# Side-chain replacements in a nanobody against a NIPSNAP domain-containing protein

Target, a NIPSNAP domain-containing protein: MITCHLKYVIDPYQLPAFEAYGKLWIDLVNRMGGVHHGYFLPSEGANNIAYALFSFESLAAYEQYRTASQTDPECIAAFALAEQQRFILSYERSFLRPMLG

Starting nanobody, numbered sequentially rather than by an antibody scheme: QVQLQESGGGLVQAGGSLRLSCTTSGFTSSILFLSWFRQAPGEEREFVGAILTINDLTYYADSVKGRFTISRDNAKNTFYLQMNSLKTEDTAVYYCAAFRSPSSSYSRSRSSFYWGQGTQVTVSS

The two are predicted to dock like this:
């Protein structure tokens, strides 16, 4: 089991678009063989930092998911939302060993 | 259950216009995101554009930007794709797809995309 940790720097004036994006990816990751642990949005402190966590059985499974997502019509719609609206300014991706319980 | 029905397809000459409709039923108030896709024979489905229902923000594929417009009429539970300046390469089956966002947790509801059956658009030269 491997967990992908995403730290997003977002446009704070486009939070509704980022939220829609997150809801899409929770569904997409779960459909495509992963387990999504949720998005964590700005509350107190910085107004432009968000996180997401999701897991796959292995890095190989994650790679297969990434490859499949490039041709999946629903993933393409999600990518187009982010590309056109530009609410994600940058991100940092890390792969972690989960201890979920 | 969410159901989608496309209509308004047909034959049109190049340079012409056509408006597609996507009528939604079921949990339509929970639709967060509605997309239009198209598929030509032997091709993969291609993203055309989408509308975010919370603020009516729209976005489009580069191939249709400036020619196609997405809108909605909440009173009729209908989303529209207005297609102008049509080209022969716009010939395809057009699909609408809706992403339903669950507003509360409960046992049997699925958070998922829902797809229409498609409507044929043919652009003749």

However believable they seem, all structures and binding effects here are computed, not measured.

1. What happens when the nanobody takes on S35K+L57H+S112K? This variant scores far below the starting design, which remains the baseline. Originally, S35 in CDR1 grazes target A77, L57 in CDR2 rests on target Q85, and S112 in CDR3 just reaches target D27. Two long, charged lysines may be hard to fit where serines sat, but no reliable binding pose emerges, and the blame cannot be assigned to one replacement.

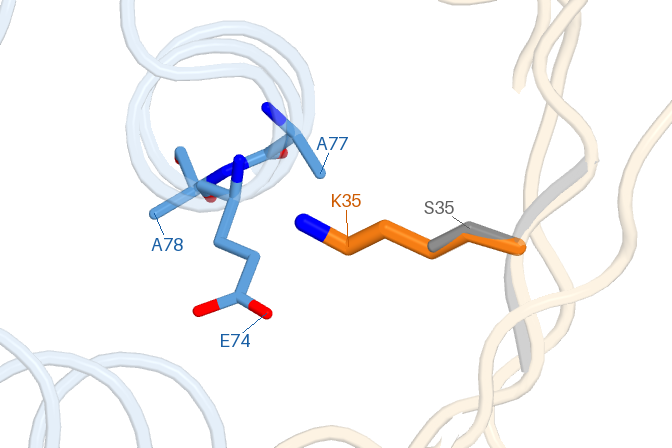
S35K laid onto the baseline pose, with the old side chain gray, the new one orange, and target E74, A77 and A78 blue. Here and below, any dashes link polar atoms that lie close in one sampled model; a bond that most other predictions lack is treated as absent in the text.

2. How does S109G in CDR3 fare? It is predicted to impair binding and is set aside. The serine has no lasting contact with the target, and the glycine only brushes target N30. Glycine gives a backbone more freedom, which can make a loop costlier to order, but the contacts themselves do not explain the drop.

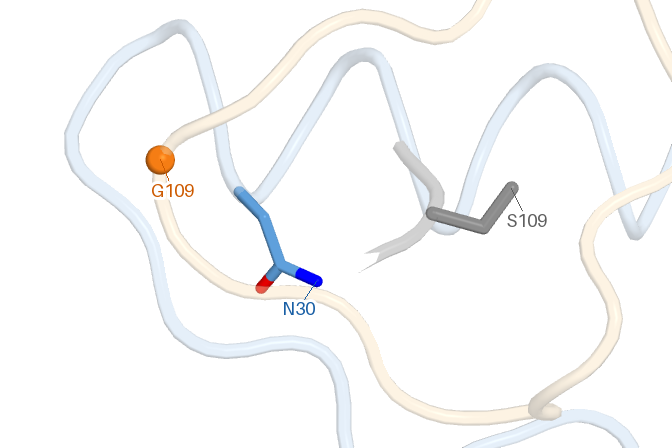
S109G beside target N30, with the old binder laid onto the new pose.

3. What comes of L32F+Y59L+F113H? The combination is predicted to be severely damaging, so the baseline stands. All three original residues make packing contacts: L32 with target A20 and K23, Y59 with target A80, L81 and Q84, and F113 with target L24 and E74. Reshaping a contact in every CDR at once plausibly spoils the fit, although the variant cannot be placed with enough confidence to show where.

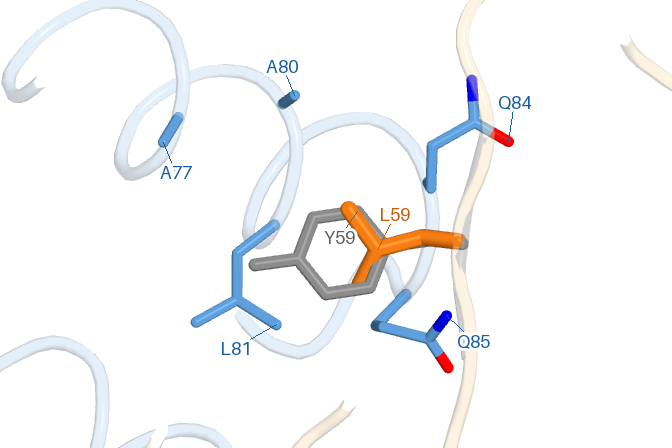
Y59L laid onto the baseline pose, among target A77, A80, L81, Q84 and Q85.

4. What does F113I do on its own? It scores far below the baseline. The phenylalanine ring lies against target L24 and E74, and with isoleucine the nanobody has no dependable pose. Both side chains are hydrophobic, so the result suggests that this site depends on shape: a shorter, branched chain lacks the reach and flat face of the ring.

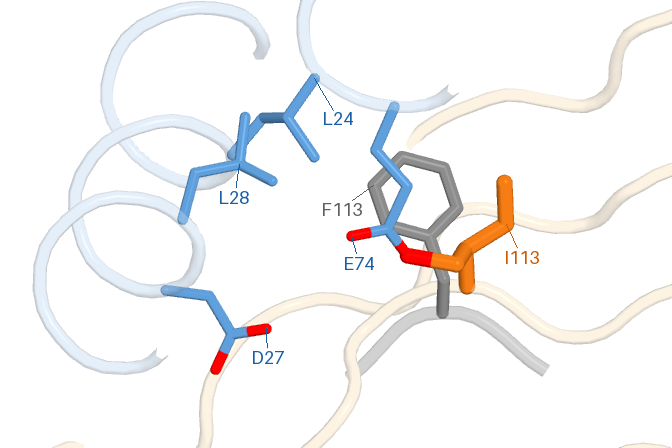
F113I with target L24, D27, L28 and E74.

5. And the single replacement L57Q in CDR2? Predicted binding is greatly impaired, and leucine stays. L57 leans on target Q85. A glutamine could in principle trade hydrogen bonds with that residue, but no convincing complex is modelled. The one original contact does little to explain so large an effect.

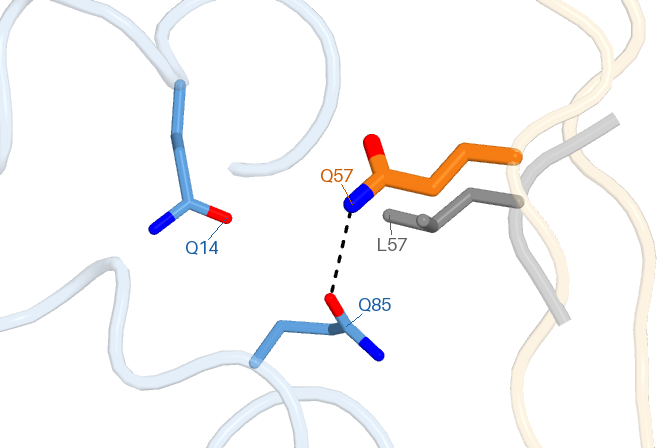
L57Q with target Q14 and Q85.

6. Where does F99Y+R110K+S112P, all in CDR3, land? It scores above the baseline and takes its place. Y99 keeps the ring's packing against target K23, L24 and D27 while adding hydrogen bonds to D27 and the backbone of K23. P112 settles against target D27 and L28, where serine only grazed D27, and K110 just reaches target R31. Nearby, binder F33 trades target A77 for A20 and L81. The added hydroxyl and the rigid proline ring are both plausible contributors, but neither is tested alone.

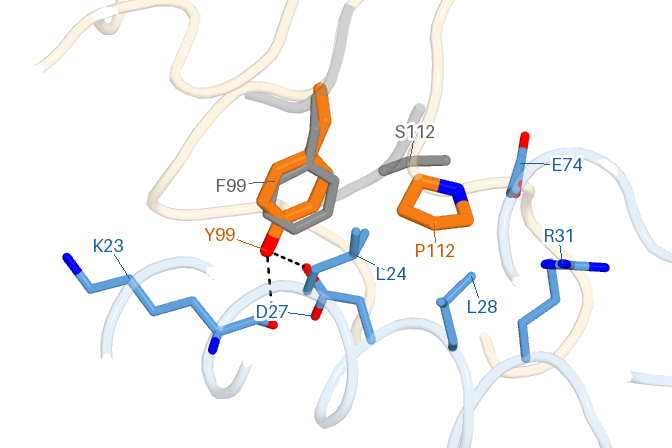
F99Y and S112P with target K23, L24, D27, L28, R31 and E74.

7. What is the effect of L32W+F33M+L57T? The set is predicted to be highly damaging and is dropped. In the baseline, L32 meets target A20 and K23, F33 covers target A20, L24 and L81, and L57 meets target Q85. Tryptophan may be too bulky so close to a helix, but with three replacements and no trustworthy pose, that is only a guess.

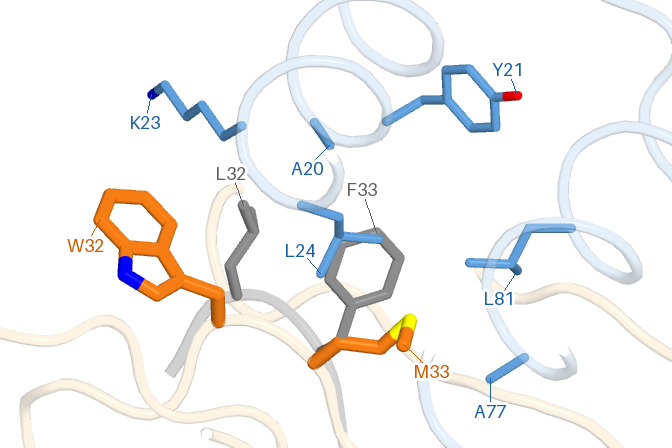
F33M and L32W with target A20, Y21, K23, L24, A77 and L81.

8. How does the interface respond to F33E in CDR1? The variant scores below the baseline. Phenylalanine spans a nonpolar patch formed by target A20, L24 and L81, whereas glutamate keeps only a faint touch on L24. Binder P102 gains packing with target D27, and binder S105 a backbone hydrogen bond to target N30, but these apparently do not repay putting a charge beside a greasy surface.

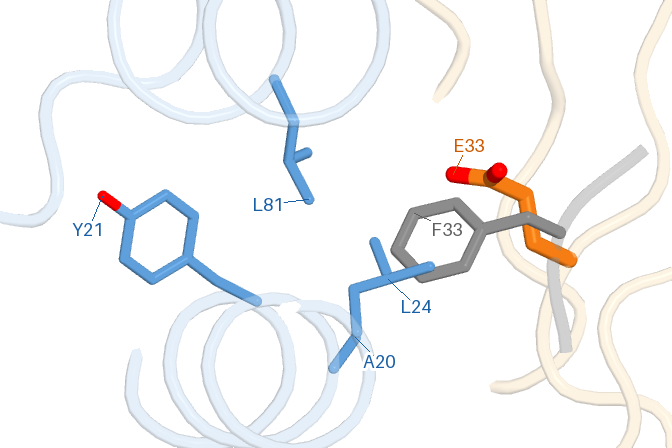
F33E with target A20, Y21, L24 and L81.

9. Does S105G in CDR3 make a difference? It is predicted to impair binding sharply, so serine is retained. Neither residue has a steady contact with the target, and binder F33 merely shifts from target A20 to A77. The contacts leave the loss unexplained; perhaps serine helps the loop hold its shape.

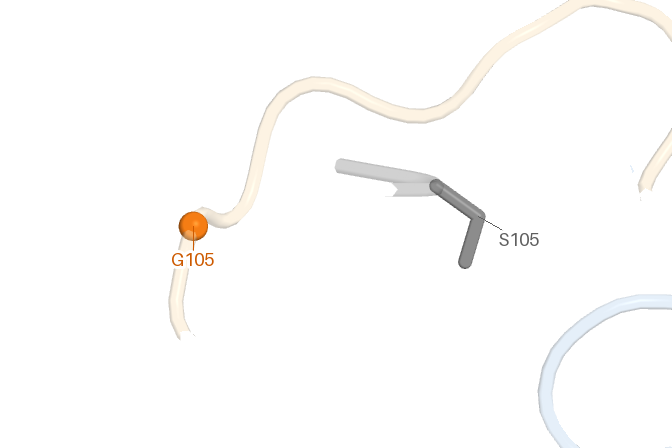
S105G with the old binder laid onto the new pose and no target residue near enough to draw.

10. What about I54W+L57V+F113W? This variant falls below the baseline. The nanobody adopts a different pose: position 54 moves from target P16 to A80 and Q84, V57 loses the leucine's contact with target Q85, and position 113 leaves target L24 and E74 for P73. Both tryptophans find something to lie against, but the rearranged interface seems a poorer match overall.

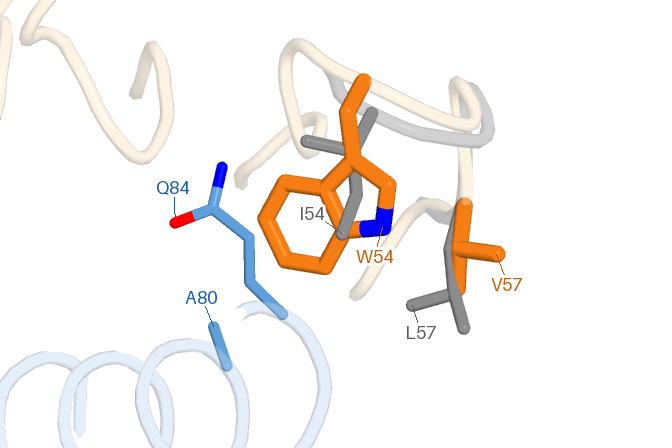
I54W and L57V with target A80 and Q84, the old binder laid onto the new pose.

11. How does F113W behave alone? It is predicted to be damaging, and phenylalanine stays. Tryptophan holds on to target E74 but loses L24. Its neighbours lose contacts too: binder S111 gives up a hydrogen bond to target E74, and binder P112 comes away from target L28. The larger ring probably displaces this stretch of CDR3, so being aromatic appears insufficient here.

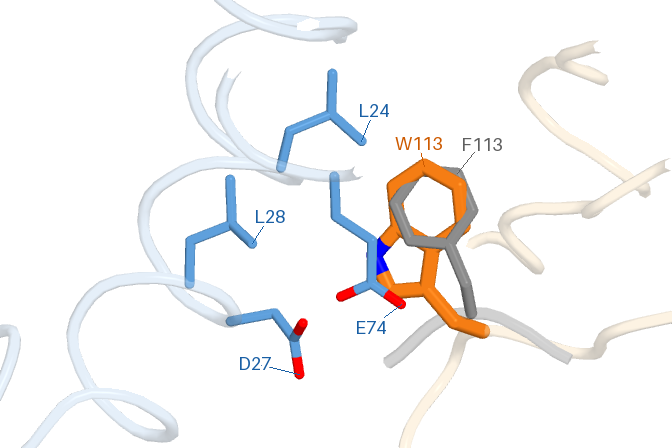
F113W with target L24, D27, L28 and E74.

12. What follows from L32W+Y99I+R108K? The result scores far below the baseline and is discarded. Isoleucine lacks both the ring that Y99 lays across target K23, L24 and D27 and its hydrogen-bonding hydroxyl. Tryptophan adds bulk where L32 meets target A20 and K23, while R108 had only skimmed the target around N30 to V35. Losing the tyrosine is a reasonable suspect, but the pose is too uncertain to confirm it.

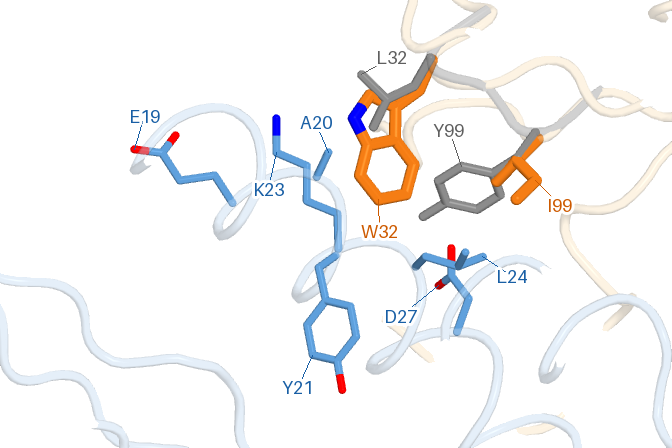
L32W and Y99I laid onto the baseline pose, near target A20, K23, L24 and D27.

13. What does S109G do in the present baseline? This time it is predicted to improve binding greatly, and it is carried forward. Serine had no steady contact, glycine lightly touches target N30 and R31, and framework residue F37 of the binder gains packing against target E74. These modest changes hardly account for the size of the gain. Since variant 2, the only difference in background is F99Y+R110K+S112P, so glycine may permit a backbone shape that is useful only in the altered loop.

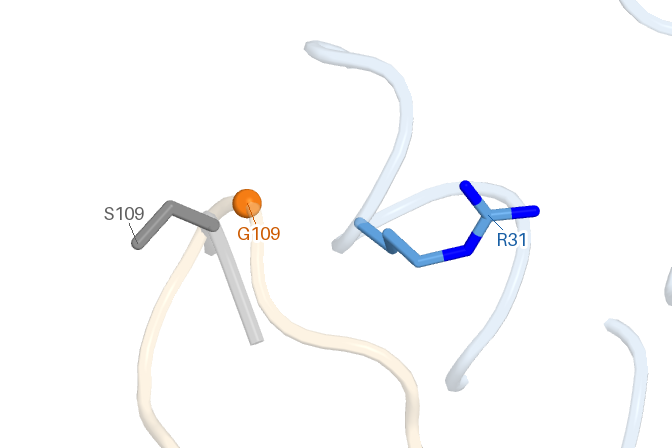
S109G beside target R31.

14. How does L52M+L57A+S111R compare? It scores far below the new baseline. R111 replaces the serine's hydrogen bond to target E74 with salt bridges to target D27 and E74, but it also presses against the positively charged target R31. M52 keeps target A17 while exchanging A20 for L81, A57 scarcely reaches target Q85, and binder Y60 loses its backbone hydrogen bond to target Q84. Repulsion and lost contacts may outweigh the salt bridges, though the three effects cannot be separated.

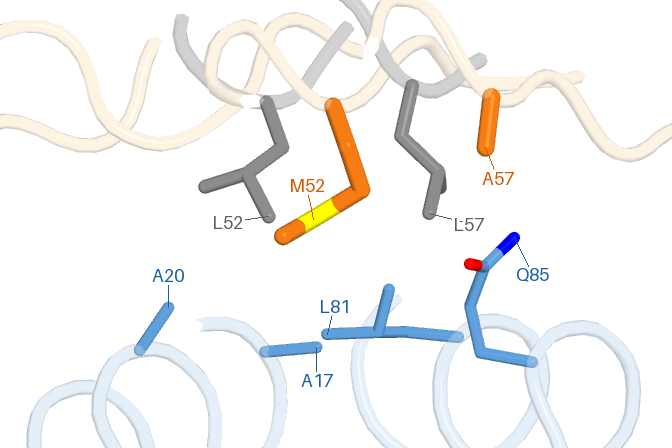
L52M and L57A with target A17, A20, L81 and Q85.

15. What is the outcome of F113D? It is predicted to be very damaging, and the baseline is unchanged. Aspartate removes the ring that sits on target L24 and E74, and would bring a negative charge up to that same glutamate. No pose can be assigned with confidence, but lost packing and charge repulsion are both likely costs.

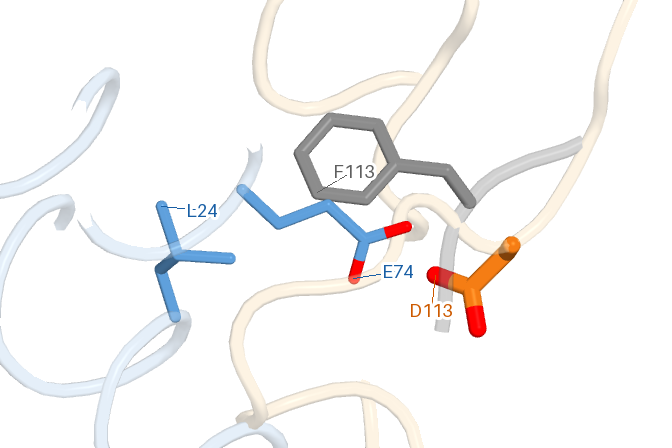
F113D laid onto the baseline pose, beside target L24 and E74.

16. Where does L52W+T58V+Y99A leave the design? Far below the baseline, so none of it is kept. The pose shifts, W52 extends beyond target A17 and A20 to L81 and Q85, and V58 makes a backbone hydrogen bond to target Q84. A99, however, loses the tyrosine's hydrogen bonds and packing, retaining only a glancing contact with target L24. Broader contact in CDR2 seemingly cannot make up for this, or is itself disruptive.

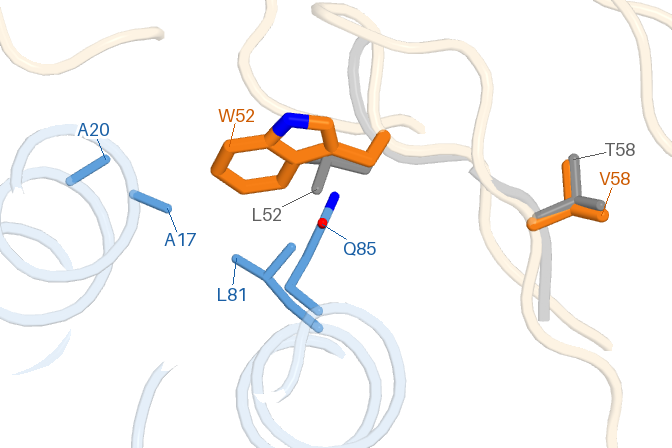
L52W and T58V with target A17, A20, L81 and Q85, the old binder laid onto the new pose.

17. What does the pair F33I+L57G bring? It is predicted to be advantageous and becomes the baseline. Both positions actually touch less: I33 only grazes target L24 and L81, where phenylalanine packed against these and A20, and G57 just brushes target Q85. Elsewhere, binder T58 gains a backbone hydrogen bond to target Q85, binder Y99 bonds to the backbone of target L24, and binder R108 rests on target G33, although binder L52 loses target A20. Smaller residues may let the rest of the nanobody seat better, but neither replacement can be credited alone.

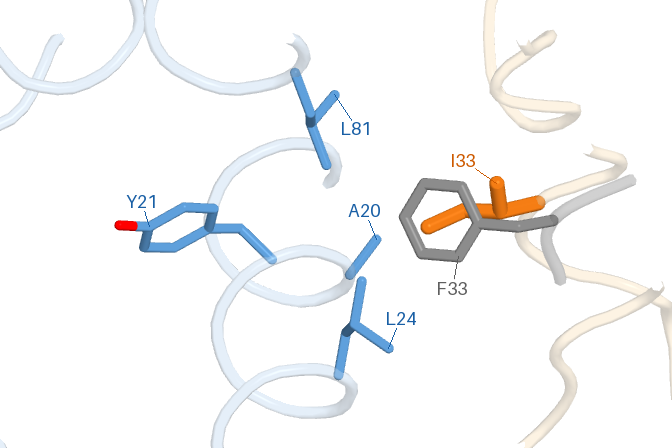
F33I with target A20, Y21, L24 and L81.

18. How does P112T in CDR3 turn out? It scores below the baseline, so proline remains. Threonine keeps the packing with target L28, loses that with D27, and forms hydrogen bonds to target R31 and, through its backbone, E74. Binder F113 and W115 also gain bonds to E74. Against this, binder G109 loses a backbone-to-backbone bond with target R31, and binder F37 and F47 come off target E74 and I76, respectively. New hydrogen bonds largely replace bonds to water, and may be worth less than the loop shape proline supports.

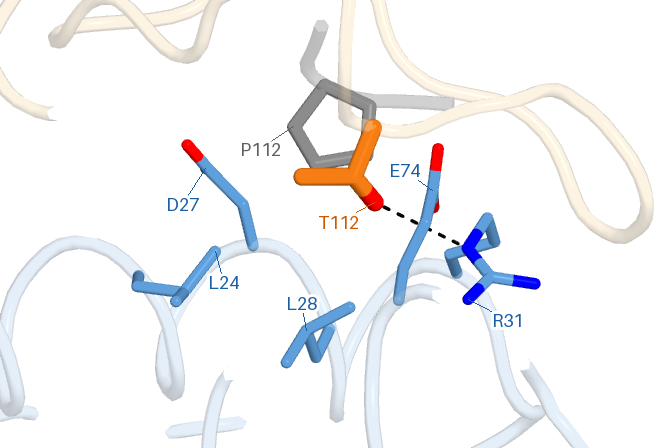
P112T with target L24, D27, L28, R31 and E74.

19. What results from P102Y+S103K+S107T in CDR3? The set is predicted to be tolerated, scoring about level with the baseline, which is retained. Position 102 has no steady contact either way, position 103 still only skims target D27, and T107 loses the serine's light touch on target N30 and R31. Binder Y106 gains a hydrogen bond to the backbone of target R31 as binder G109 loses one, plausibly an even exchange.

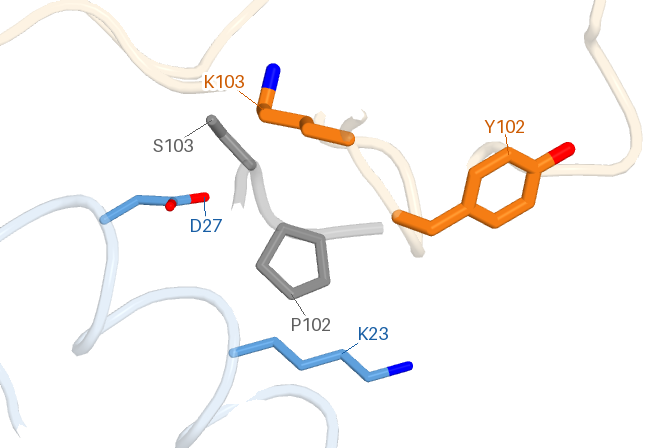
S103K and P102Y with target K23 and D27.

The best design overall is variant 17, which carries F33I+L57G+F99Y+S109G+R110K+S112P. It scores far above the starting nanobody, and its interface is predicted with confidence.

Final sequence: QVQLQESGGGLVQAGGSLRLSCTTSGFTSSILILSWFRQAPGEEREFVGAILTINDGTYYADSVKGRFTISRDNAKNTFYLQMNSLKTEDTAVYYCAAYRSPSSSYSRGKSPFYWGQGTQVTVSS

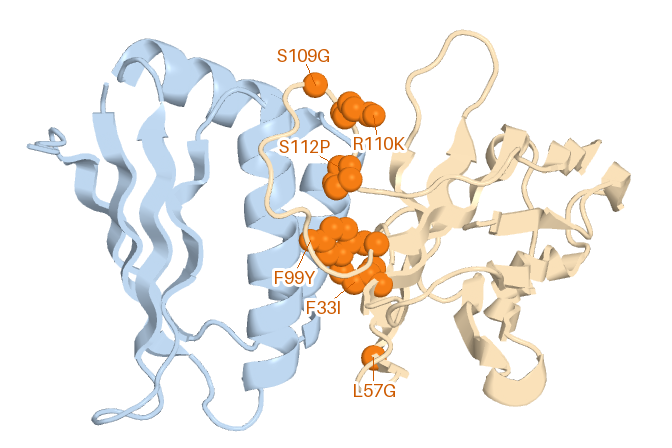
The whole final complex, with the target pale blue, the binder pale orange, and side chains that differ from the start as orange spheres.

The predictions favor a binder that covers the target's helices with well-fitted rings and adds hydrogen bonds around them. In CDR3, that means phenylalanine at 113 against target L24 and E74, tyrosine at 99 along target K23, L24 and D27, and proline at 112 on target D27 and L28. A small polar S111 bonds to target E74. Glycine at 109 pairs with the backbone of target R31, but is favored only with the other CDR3 replacements present.

Outside CDR3, the modelled interface rests on binder F37 and F47 over the target stretch from P73 to A80, binder Y59 on target A80, L81 and Q84, and the aliphatic binder L52 and I54 on target A17 and P16. The backbones of binder T58 and Y60 bond to target Q85 and Q84. Isoleucine at 33 and glycine at 57 are favored as a pair.

The predictions argue against acidic residues at binder positions 33 and 113, isoleucine or tryptophan at 113, glutamine at 57, threonine at 112, and glycine at 105, even though that position makes no steady contact. They also give little reward for extra bulk, salt bridges or hydrogen bonds that come at the expense of the existing fit.